Designing a minibinder against bacterial phosphoserine phosphatase

Target, a bacterial phosphoserine phosphatase: MSSRVILVSDDRSSLRSPGTLLWPDAAGMRGIHTGEWAAHIFEYAISFEGNMTQVRELAATNGVGVLHPHGTLATEPPGLIVCDVDSTVTRTEAIDLLAECAGKADEVREVTARAMAGELDFAESLRARVKCLEGLHIGAFEEARKATVVTPGAAELVASAHEIGAAVGLVSGGFTALVDPLAEQIGADFAASNELEIVDGHLTGRVVGDIVDRAAKATWLGRWALECGVDLERTIALGDGANDLDMFAIAGLPIAFCAKAVAVEAARNTIRCERIDAVRAVWAQ

Starting minibinder: MTIKEKRVKVLIQMLDDDEPKEYEVTATGYYNDNGKLLAVLPDFTNTSIDLDEEPFRVKLLGIL

Predicted complex (target, then binder):
């Protein structure tokens, strides 16, 4: 068996319509039904020879995700899964929450206005916003952590990856004080985000080291793949926007998760239901 | 991947209050194979904006 096309949805009846384009030429077909989401896996002796653009369009019309593993991942499980945290694993902007806690929302808004006016690039903008937090006690991270909304299925994704010996990494333009506890909570193996300098329990208003931006997400994926002894062709990347495109370009299977149109276009692979653990359909037995 | 990147100047209107503000910004524009602009990533942020994404409205002013 050399190829698979996978349909994924939180409404199993929605799988039927796009499935009609896949079923006639399939050598085999399997189903997964978890109670939270469902998948139909269509297997082909060599490859699916039909119109994948048509499949993706019909799936999208029905709210159905399409996963089409290529290369090594067509026949072997992944060794590393990297998730963008920002709007993929969580839906909350950490800097805004911290600014509220510090009573600095107006000052951060002014920096944002300068950045919107073209005065600051991303690194300058981030550093200027963090500077507004100088003196904030680290207890404010507890309030920000409480406000964080974790995407359903995050812990299940990690557990499923570990069952096949795969590692999970989290990348974020957010902050280590929020991301690292999340990684521990869901059992992720790696995490990379921006580190805020802390002295005597208070923020200094500085960021330690290099900024985690669009390019850095790809760099971290590559580093973790090397650390795990995993070829890039055996990696999965999950994200939702243009800031994930560098990571998508090097991953073996890029997946747009509940994503903006640009990410869908770039990745071609999609999950459209709010269950990040639906990615396990890629390695389902 | 079929996404093309170009340097662009855009007008961003924020529509989530009674007096929306507009900004001219330099960004990376993401185009599909048909030449349609799908999204922009302003230089100051690590978060892209789709052209149809509330509370934003994005208008292309020029390709740089």
């Amino acid at each position: 068996m050399s190829s698979r096309v996978i349909l994924v949805s939180d409404d199993r009846s929605s799988l039927r319509s796009p499935g009609t384009l896949l079923w006639p030429d399939a050598a085999g077909m399997r189903g997964i039904h978890t109670g939270e989401w469902a998948a139909h896996i269509f297997e082909y002796a060599i490859s699916f020879e039909g119109n994948m653009t048509q499949v993706r369009e019909l799936a999208a019309t029905n709210g159905v995700g399409v996963l089409h593993p290529h290369g090594t991942l067509a026949t072997e499980p992944p060794g590393l899964i990297v998730c963008d945290v920002d709007s993929t694993v969580t839906r909350t902007e950490a800097i805004d929450l911290l600014a509220e806690c510090a009573g600095k929302a107006d000052e951060v808004r002014e920096v944002t206005a300068r950045a919107m006016a073209g005065e600051l690039d991303f690194a300058e903008s981030l550093r200027a916003r963090v500077k507004c937090l100088e003196g904030l006690h680290i207890g404010a991270f507890e309030e920000a952590r409480k406000a964080t909304v974790v995407t359903p299925g995050a812990a299940e994704l990690v557990a499923s990856a570990h069952e096949i010996g795969a590692a999970v990494g989290l990348v974020s333009g957010g902050f280590t004080a929020l991301v690292d506890p999340l990684a521990e909570q869901i059992g992720a193996d790696f995490a990379a985000s921006n580190e805020l300098e802390i002295v005597d329990g208070h923020l200094t208003g500085r960021v330690v080291g290099d900024i985690v931006d669009r390019a850095a997400k790809a760099t971290w994926l590559g580093r973790w793949a090397l650390e795990c002894g995993v070829d890039l062709e055996r990696t999965i990347a999950l994200g939702d926007g243009a800031n994930d495109l560098d990571m998508f370009a090097i991953a073996g299977l890029p997946i747009a998760f509940c994503a903006k149109a640009v990410a869908v276009e770039a990745a071609r692979n999609t999950i459209r239901c709010e269950r990040i653990d639906a990615v396990r359909a890629v390695w389902a037995q | 991947m079929t996404i093309k990147e170009k340097r662009v100047k855009v007008l961003i209107q924020m529509l989530d209050d009674d007096e929306p503000k507009e900004y001219e910004v330099t960004a990376t524009g993401y185009y599909n194979d048909n030449g349609k602009l799908l999204a922009v990533l302003p230089d100051f942020t690590n978060t892209s904006i789709d052209l149809d994404e509330e509370p934003f409205r994005v208008k292309l002013l020029g390709i740089l």

All structures and effects described here are computed predictions, not measurements, and real binding may differ.

1. The first candidate makes the edit Y30F in the binder's second strand. Tyr30 lies against the target's Arg214, Ala242, Leu245 and Val262, and hydrogen bonds to Arg214. The edit is predicted to improve binding and is carried forward. Phe30 keeps the same neighbours without the hydrogen bond, which suggests that this largely nonpolar patch suits the ring, while the hydroxyl may cost more to bury than its bond repays.

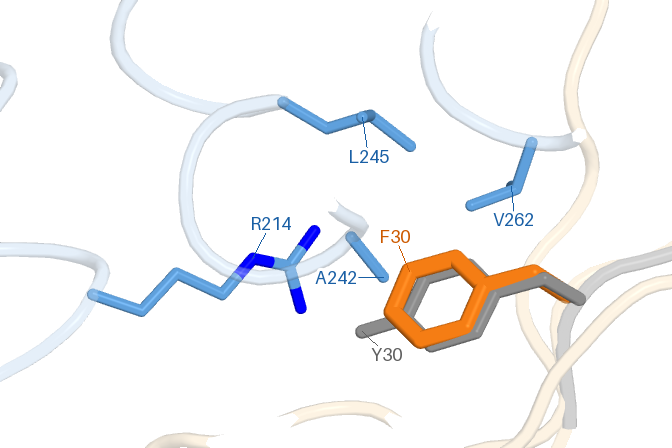
Y30F, with the old side chain in gray, the new one in orange, and the target's Arg214, Ala242, Leu245 and Val262 in blue. In every panel, a dashed line is a polar contact in that particular model; only those that persist from model to model count as bonds in the text.

2. This candidate combines V25I, F30A and D50N. Binder Val25 touches target Met116, Phe30 covers the nonpolar patch, and Asp50 rests against target Lys260 while hydrogen bonding to the backbone of Ala261. The predicted effect is strongly negative, so the running best stands. No reliable bound arrangement emerges. Removing the ring at position 30 plausibly leaves a hole, though the other edits may share responsibility.

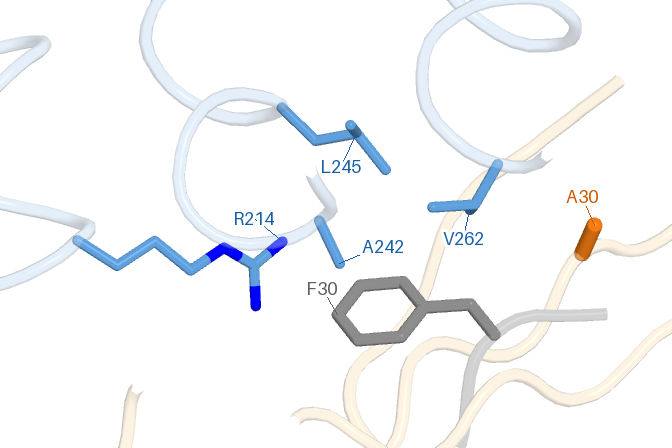
F30A overlaid on the earlier design's pose, beside target Arg214, Ala242, Leu245 and Val262.

3. The single edit E54L replaces a binder loop glutamate that has no consistent contact with the target. The candidate is expected to be a much weaker binder and is dropped. It cannot be placed on the target with confidence, and the contacts do not explain why. Exchanging a charge for a greasy side chain might unsettle the loop.

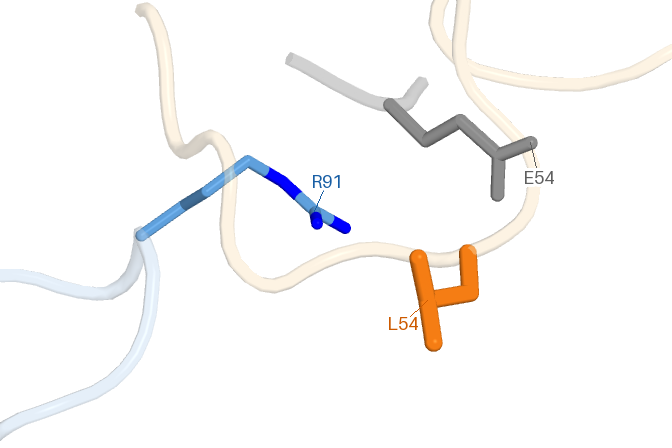
E54L superimposed on the earlier design's pose, with target Arg91.

4. Next come L41Q and N46D. Leu41, in the binder's third strand, grazes target Arg214. The loop residue Asn46 touches target Phe122 and Asp213 and hydrogen bonds to the backbone of Arg214. The pair is predicted to bind better and becomes the running best. Asp46 forms a salt bridge with target Arg91, stays against Phe122 and bonds through its backbone to Asn243, while Gln41 only brushes target Ala242 and Asn243. Elsewhere, binder Asn32 gains contact with target Glu265, and binder Phe30 and Leu38 lose their packing with target Arg214 and Val262, respectively. The salt bridge may outweigh both these losses and the like charge of nearby target Asp86, but neither edit is tested alone.

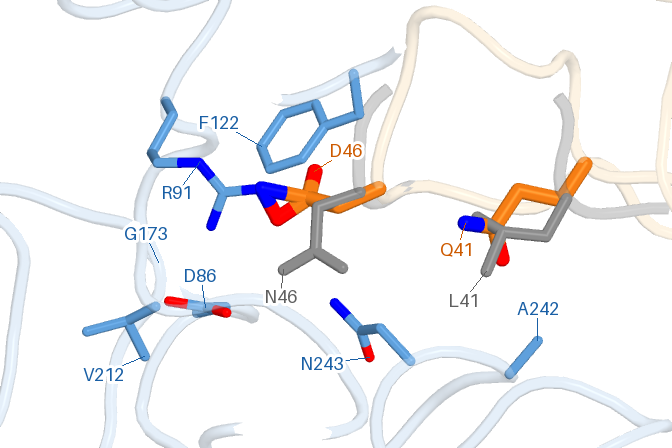
N46D and L41Q among target residues including Asp86, Arg91, Phe122, Ala242 and Asn243.

5. The edits here are E5Q, D16G and Q41R. Binder Glu5 forms a salt bridge with target Arg214, Asp16 has no regular target partner, and Gln41 skims target Ala242 and Asn243. Together they are predicted to impair binding severely, and none is kept. With no dependable complex to inspect, the reasons are conjecture: Gln5 gives up the charge pairing, Arg41 could repel target Arg214, and Gly16 could loosen the binder's first strand.

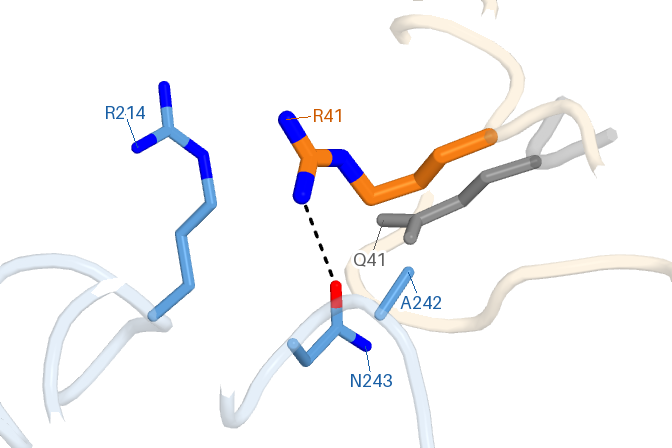
Q41R with target Arg214, Ala242 and Asn243.

6. M1F and I3E alter the binder's N-terminus, where Met1 touches target Glu265 and Ile3 lies along target Val262, Glu265 and Ala266. This candidate is predicted to bind far worse and is set aside. Its position on the target is unresolved. Glu3 would put a negative charge against a partly nonpolar helix face and beside target Glu265, a likely penalty, although Phe1 may also contribute.

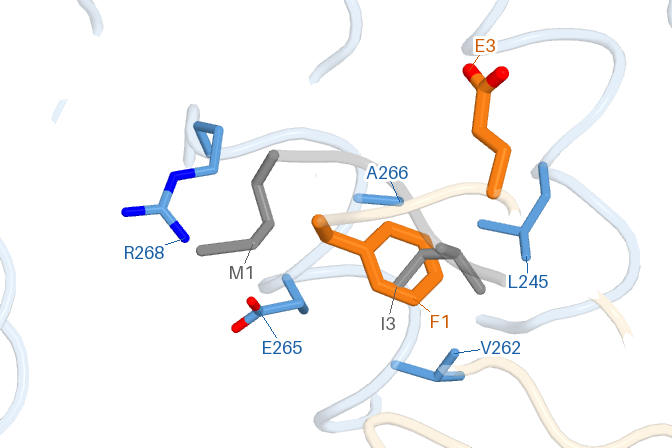
M1F and I3E mapped onto the earlier design's pose, with target Leu245, Val262, Glu265, Ala266 and Arg268.

7. This candidate carries Y23L, A39G and D43S. Binder Tyr23 contacts target Met116, Ala39 contacts target Val262, and Asp43 shares a backbone-to-backbone hydrogen bond with target Phe122. A much weaker binder is expected, and the running best is unchanged. No trustworthy new contacts are available. Smaller side chains at positions 23 and 39 may thin the packing. Serine could still make the backbone bond, so any harm from it would probably be indirect.

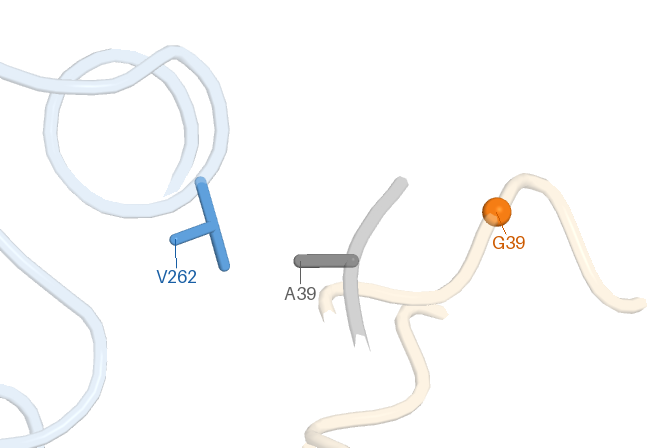
A39G placed on the earlier design's pose, next to target Val262.

8. Q13K and S48D come together. Binder Gln13 makes no lasting target contact, while Ser48 hydrogen bonds through its backbone to target Lys260. The predicted effect is positive, and both edits are carried forward. Asp48 keeps that bond, settles against target Gly241 and Ala242, and hydrogen bonds to the Ala242 backbone, although binder Ala39 loses touch with target Val262. Lys13 finds no partner, so a closer fit at position 48 is the likelier explanation, without being isolated.

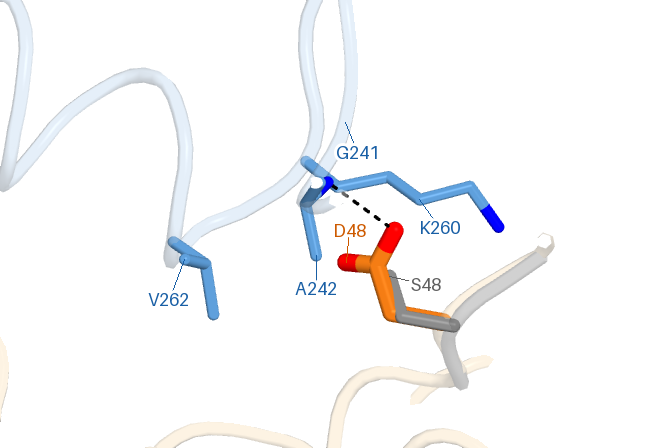
S48D with target Gly241, Ala242, Lys260 and Val262.

9. D33E lengthens an acidic binder loop residue that has no stable contact with the target. Predicted binding is essentially unchanged, and the edit is not adopted here. Glu33 also lacks a target partner, which probably explains the tolerance. A new contact between binder Phe44 and target Asp121 brings no evident benefit.

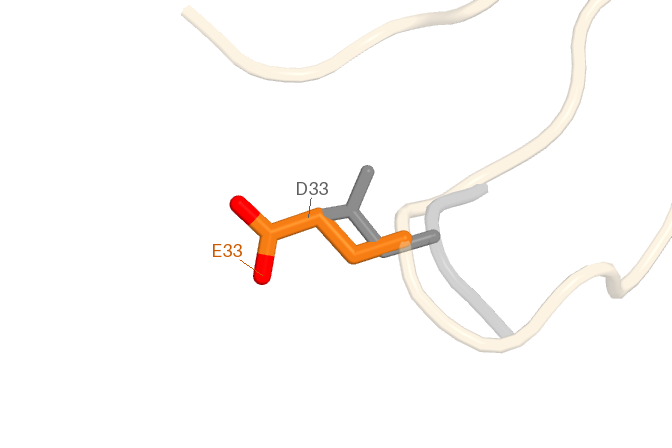
D33E, with no target residue near enough to be drawn.

10. E5P and F44V change the binder's Glu5, which pairs with target Arg214, and Phe44, which sits against target Ala115 and Met116. They are predicted to impair binding greatly and are discarded. The prediction offers no convincing complex. Proline removes the salt bridge and tends to disrupt strands, while valine may be too short to replace the ring. Either could be enough.

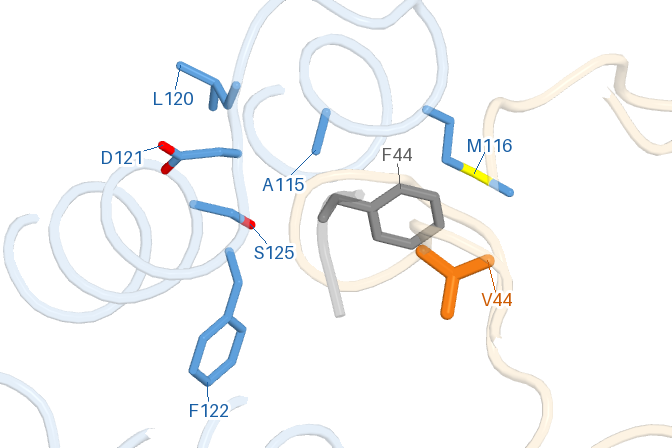
F44V overlaid on the earlier design's pose, with target residues including Ala115, Met116, Asp121 and Phe122.

11. This candidate joins E5Q, F30Y and N32D. Binder Glu5 pairs with target Arg214, Phe30 covers target Ala242, Leu245 and Val262, and Asn32 lightly touches target Glu265. It is predicted to bind much worse, leaving the running best in place. Its placement is too uncertain to show contacts. Losing the salt bridge, restoring the hydroxyl disfavoured in candidate 1 and putting an acid near target Glu265 could each play a part.

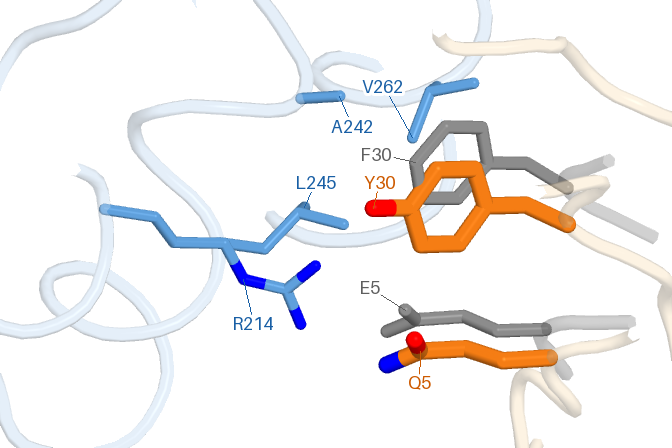
F30Y and E5Q superimposed on the earlier design's pose, with target Arg214, Ala242, Leu245 and Val262.

12. The edits are T2S, F30Y and T45S. In the running best, Thr2 has no persistent target contact, Phe30 occupies the nonpolar patch, and Thr45 just reaches target Phe122. The predicted effect is large and negative, and nothing is kept. No bound arrangement is well supported. The result fits a preference for phenylalanine at position 30, but the starting design engages the target with tyrosine there, so added loop flexibility from the serines may matter too.

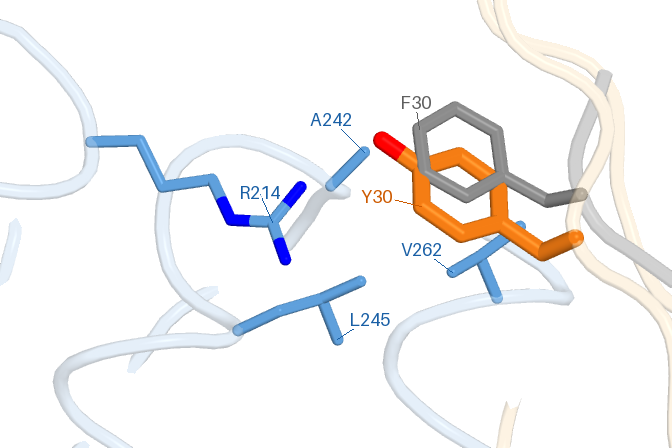
F30Y mapped onto the earlier design's pose, beside target Arg214, Ala242, Leu245 and Val262.

13. T2I, I3T and N32D are tried together. Binder Thr2 has no regular partner, Ile3 rests on target Val262, Glu265 and Ala266, and Asn32 grazes target Glu265. The candidate is expected to be a weaker binder and is not retained. Neither Ile2 nor Thr3 holds a target contact, and Asp32 lies against target Glu265. Lost nonpolar packing at position 3 is a likely cause, perhaps compounded by the neighbouring acids.

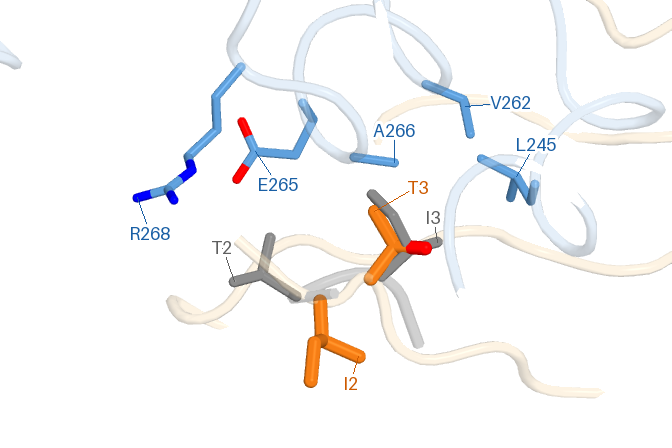
I3T and T2I with target Leu245, Val262, Glu265, Ala266 and Arg268.

14. This candidate brings D33E, Q41M and E53D. Binder Asp33 has no steady target partner, Gln41 brushes target Ala242, and Glu53 forms a salt bridge with target Lys260. The combination is predicted to improve binding and becomes the running best. Met41 lightly touches target Arg214, Ala242 and Asn243, Glu33 remains unpartnered, and Asp53 gives up the salt bridge. Binder Ile3, Met14 and Ala39 gain packing with target Leu245, Met116 and Val262, respectively, while binder Asp50 loses its packing with target Ala261. Since D33E alone changes little, the gain probably involves the other edits, perhaps through a subtle reseating of the binder.

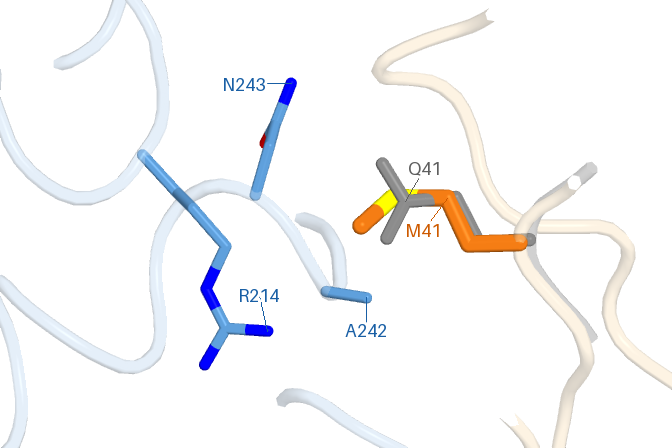
Q41M with target Arg214, Ala242 and Asn243.

15. Here the edits are I3A, D48F and D50K. Binder Ile3 spans target Leu245, Val262, Glu265 and Ala266. Asp48 bonds to the backbone of target Ala242 and now also forms a salt bridge with Lys260, while Asp50 touches target Lys260 and bonds to the Ala261 backbone. The candidate is predicted to bind far worse and is rejected. No credible complex results. Alanine probably shrinks the nonpolar contact, and replacing the acids with a bulky ring and a positive charge would suit target Lys260 poorly.

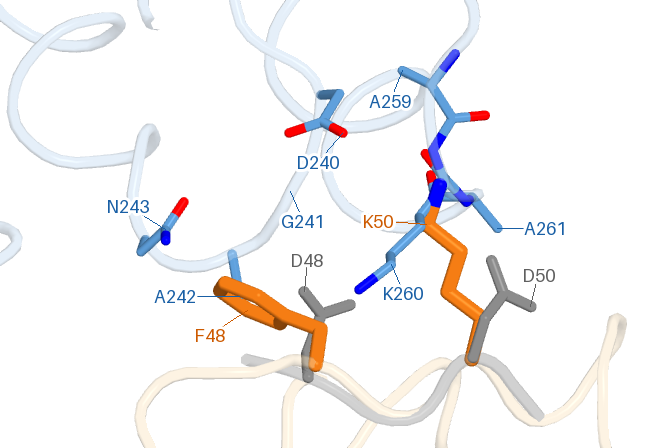
D48F and D50K placed on the earlier design's pose, with target residues including Gly241, Ala242, Lys260 and Ala261.

The overall best is candidate 14, which has a confidently modelled interface and is predicted to bind far better than the start. It carries Q13K, Y30F, D33E, L41M (by way of glutamine), N46D, S48D and E53D.

Final minibinder: MTIKEKRVKVLIKMLDDDEPKEYEVTATGFYNENGKLLAVMPDFTDTDIDLDDEPFRVKLLGIL

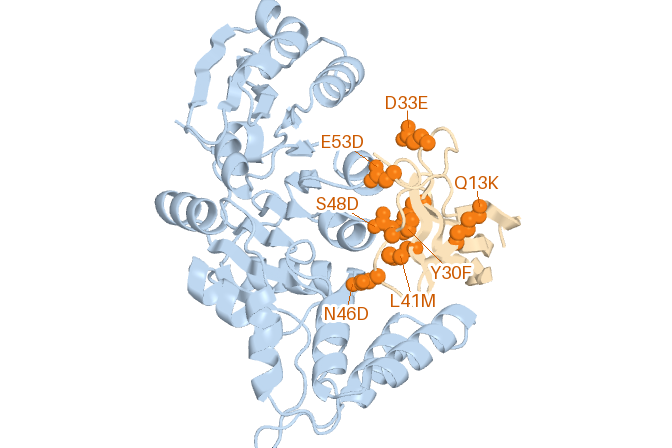
The final complex, with the target in pale blue, the binder in pale orange and the side chains that differ from the start as orange spheres.

The predictions favour nonpolar cover for the target surface around Leu245 and Val262, supplied by binder Ile3 and Phe30 with support from Leu38 and Ala39. Phenylalanine over tyrosine at position 30 is the only gain traced to a single edit. Binder Met14, Tyr23, Val25 and Phe44 form another hydrophobic cluster around target Met116. The favoured designs also set acids against the target's basic residues: Glu5 with Arg214, Asp46 with Arg91, and Asp48 and Asp50 around Lys260. A backbone bond from binder Asp43 to target Phe122 completes the interface, while position 33 accepts either aspartate or glutamate.

The predictions argue against small or polar residues at binder position 3, trimmed aromatic side chains, loss of the acids at 5, 48 and 50, an acid at 32, and glycine or proline introduced into strands, although these warnings all rest on combined edits. Leucine at position 54 is disfavoured by itself, so even a residue with no steady target contact is not necessarily free to change.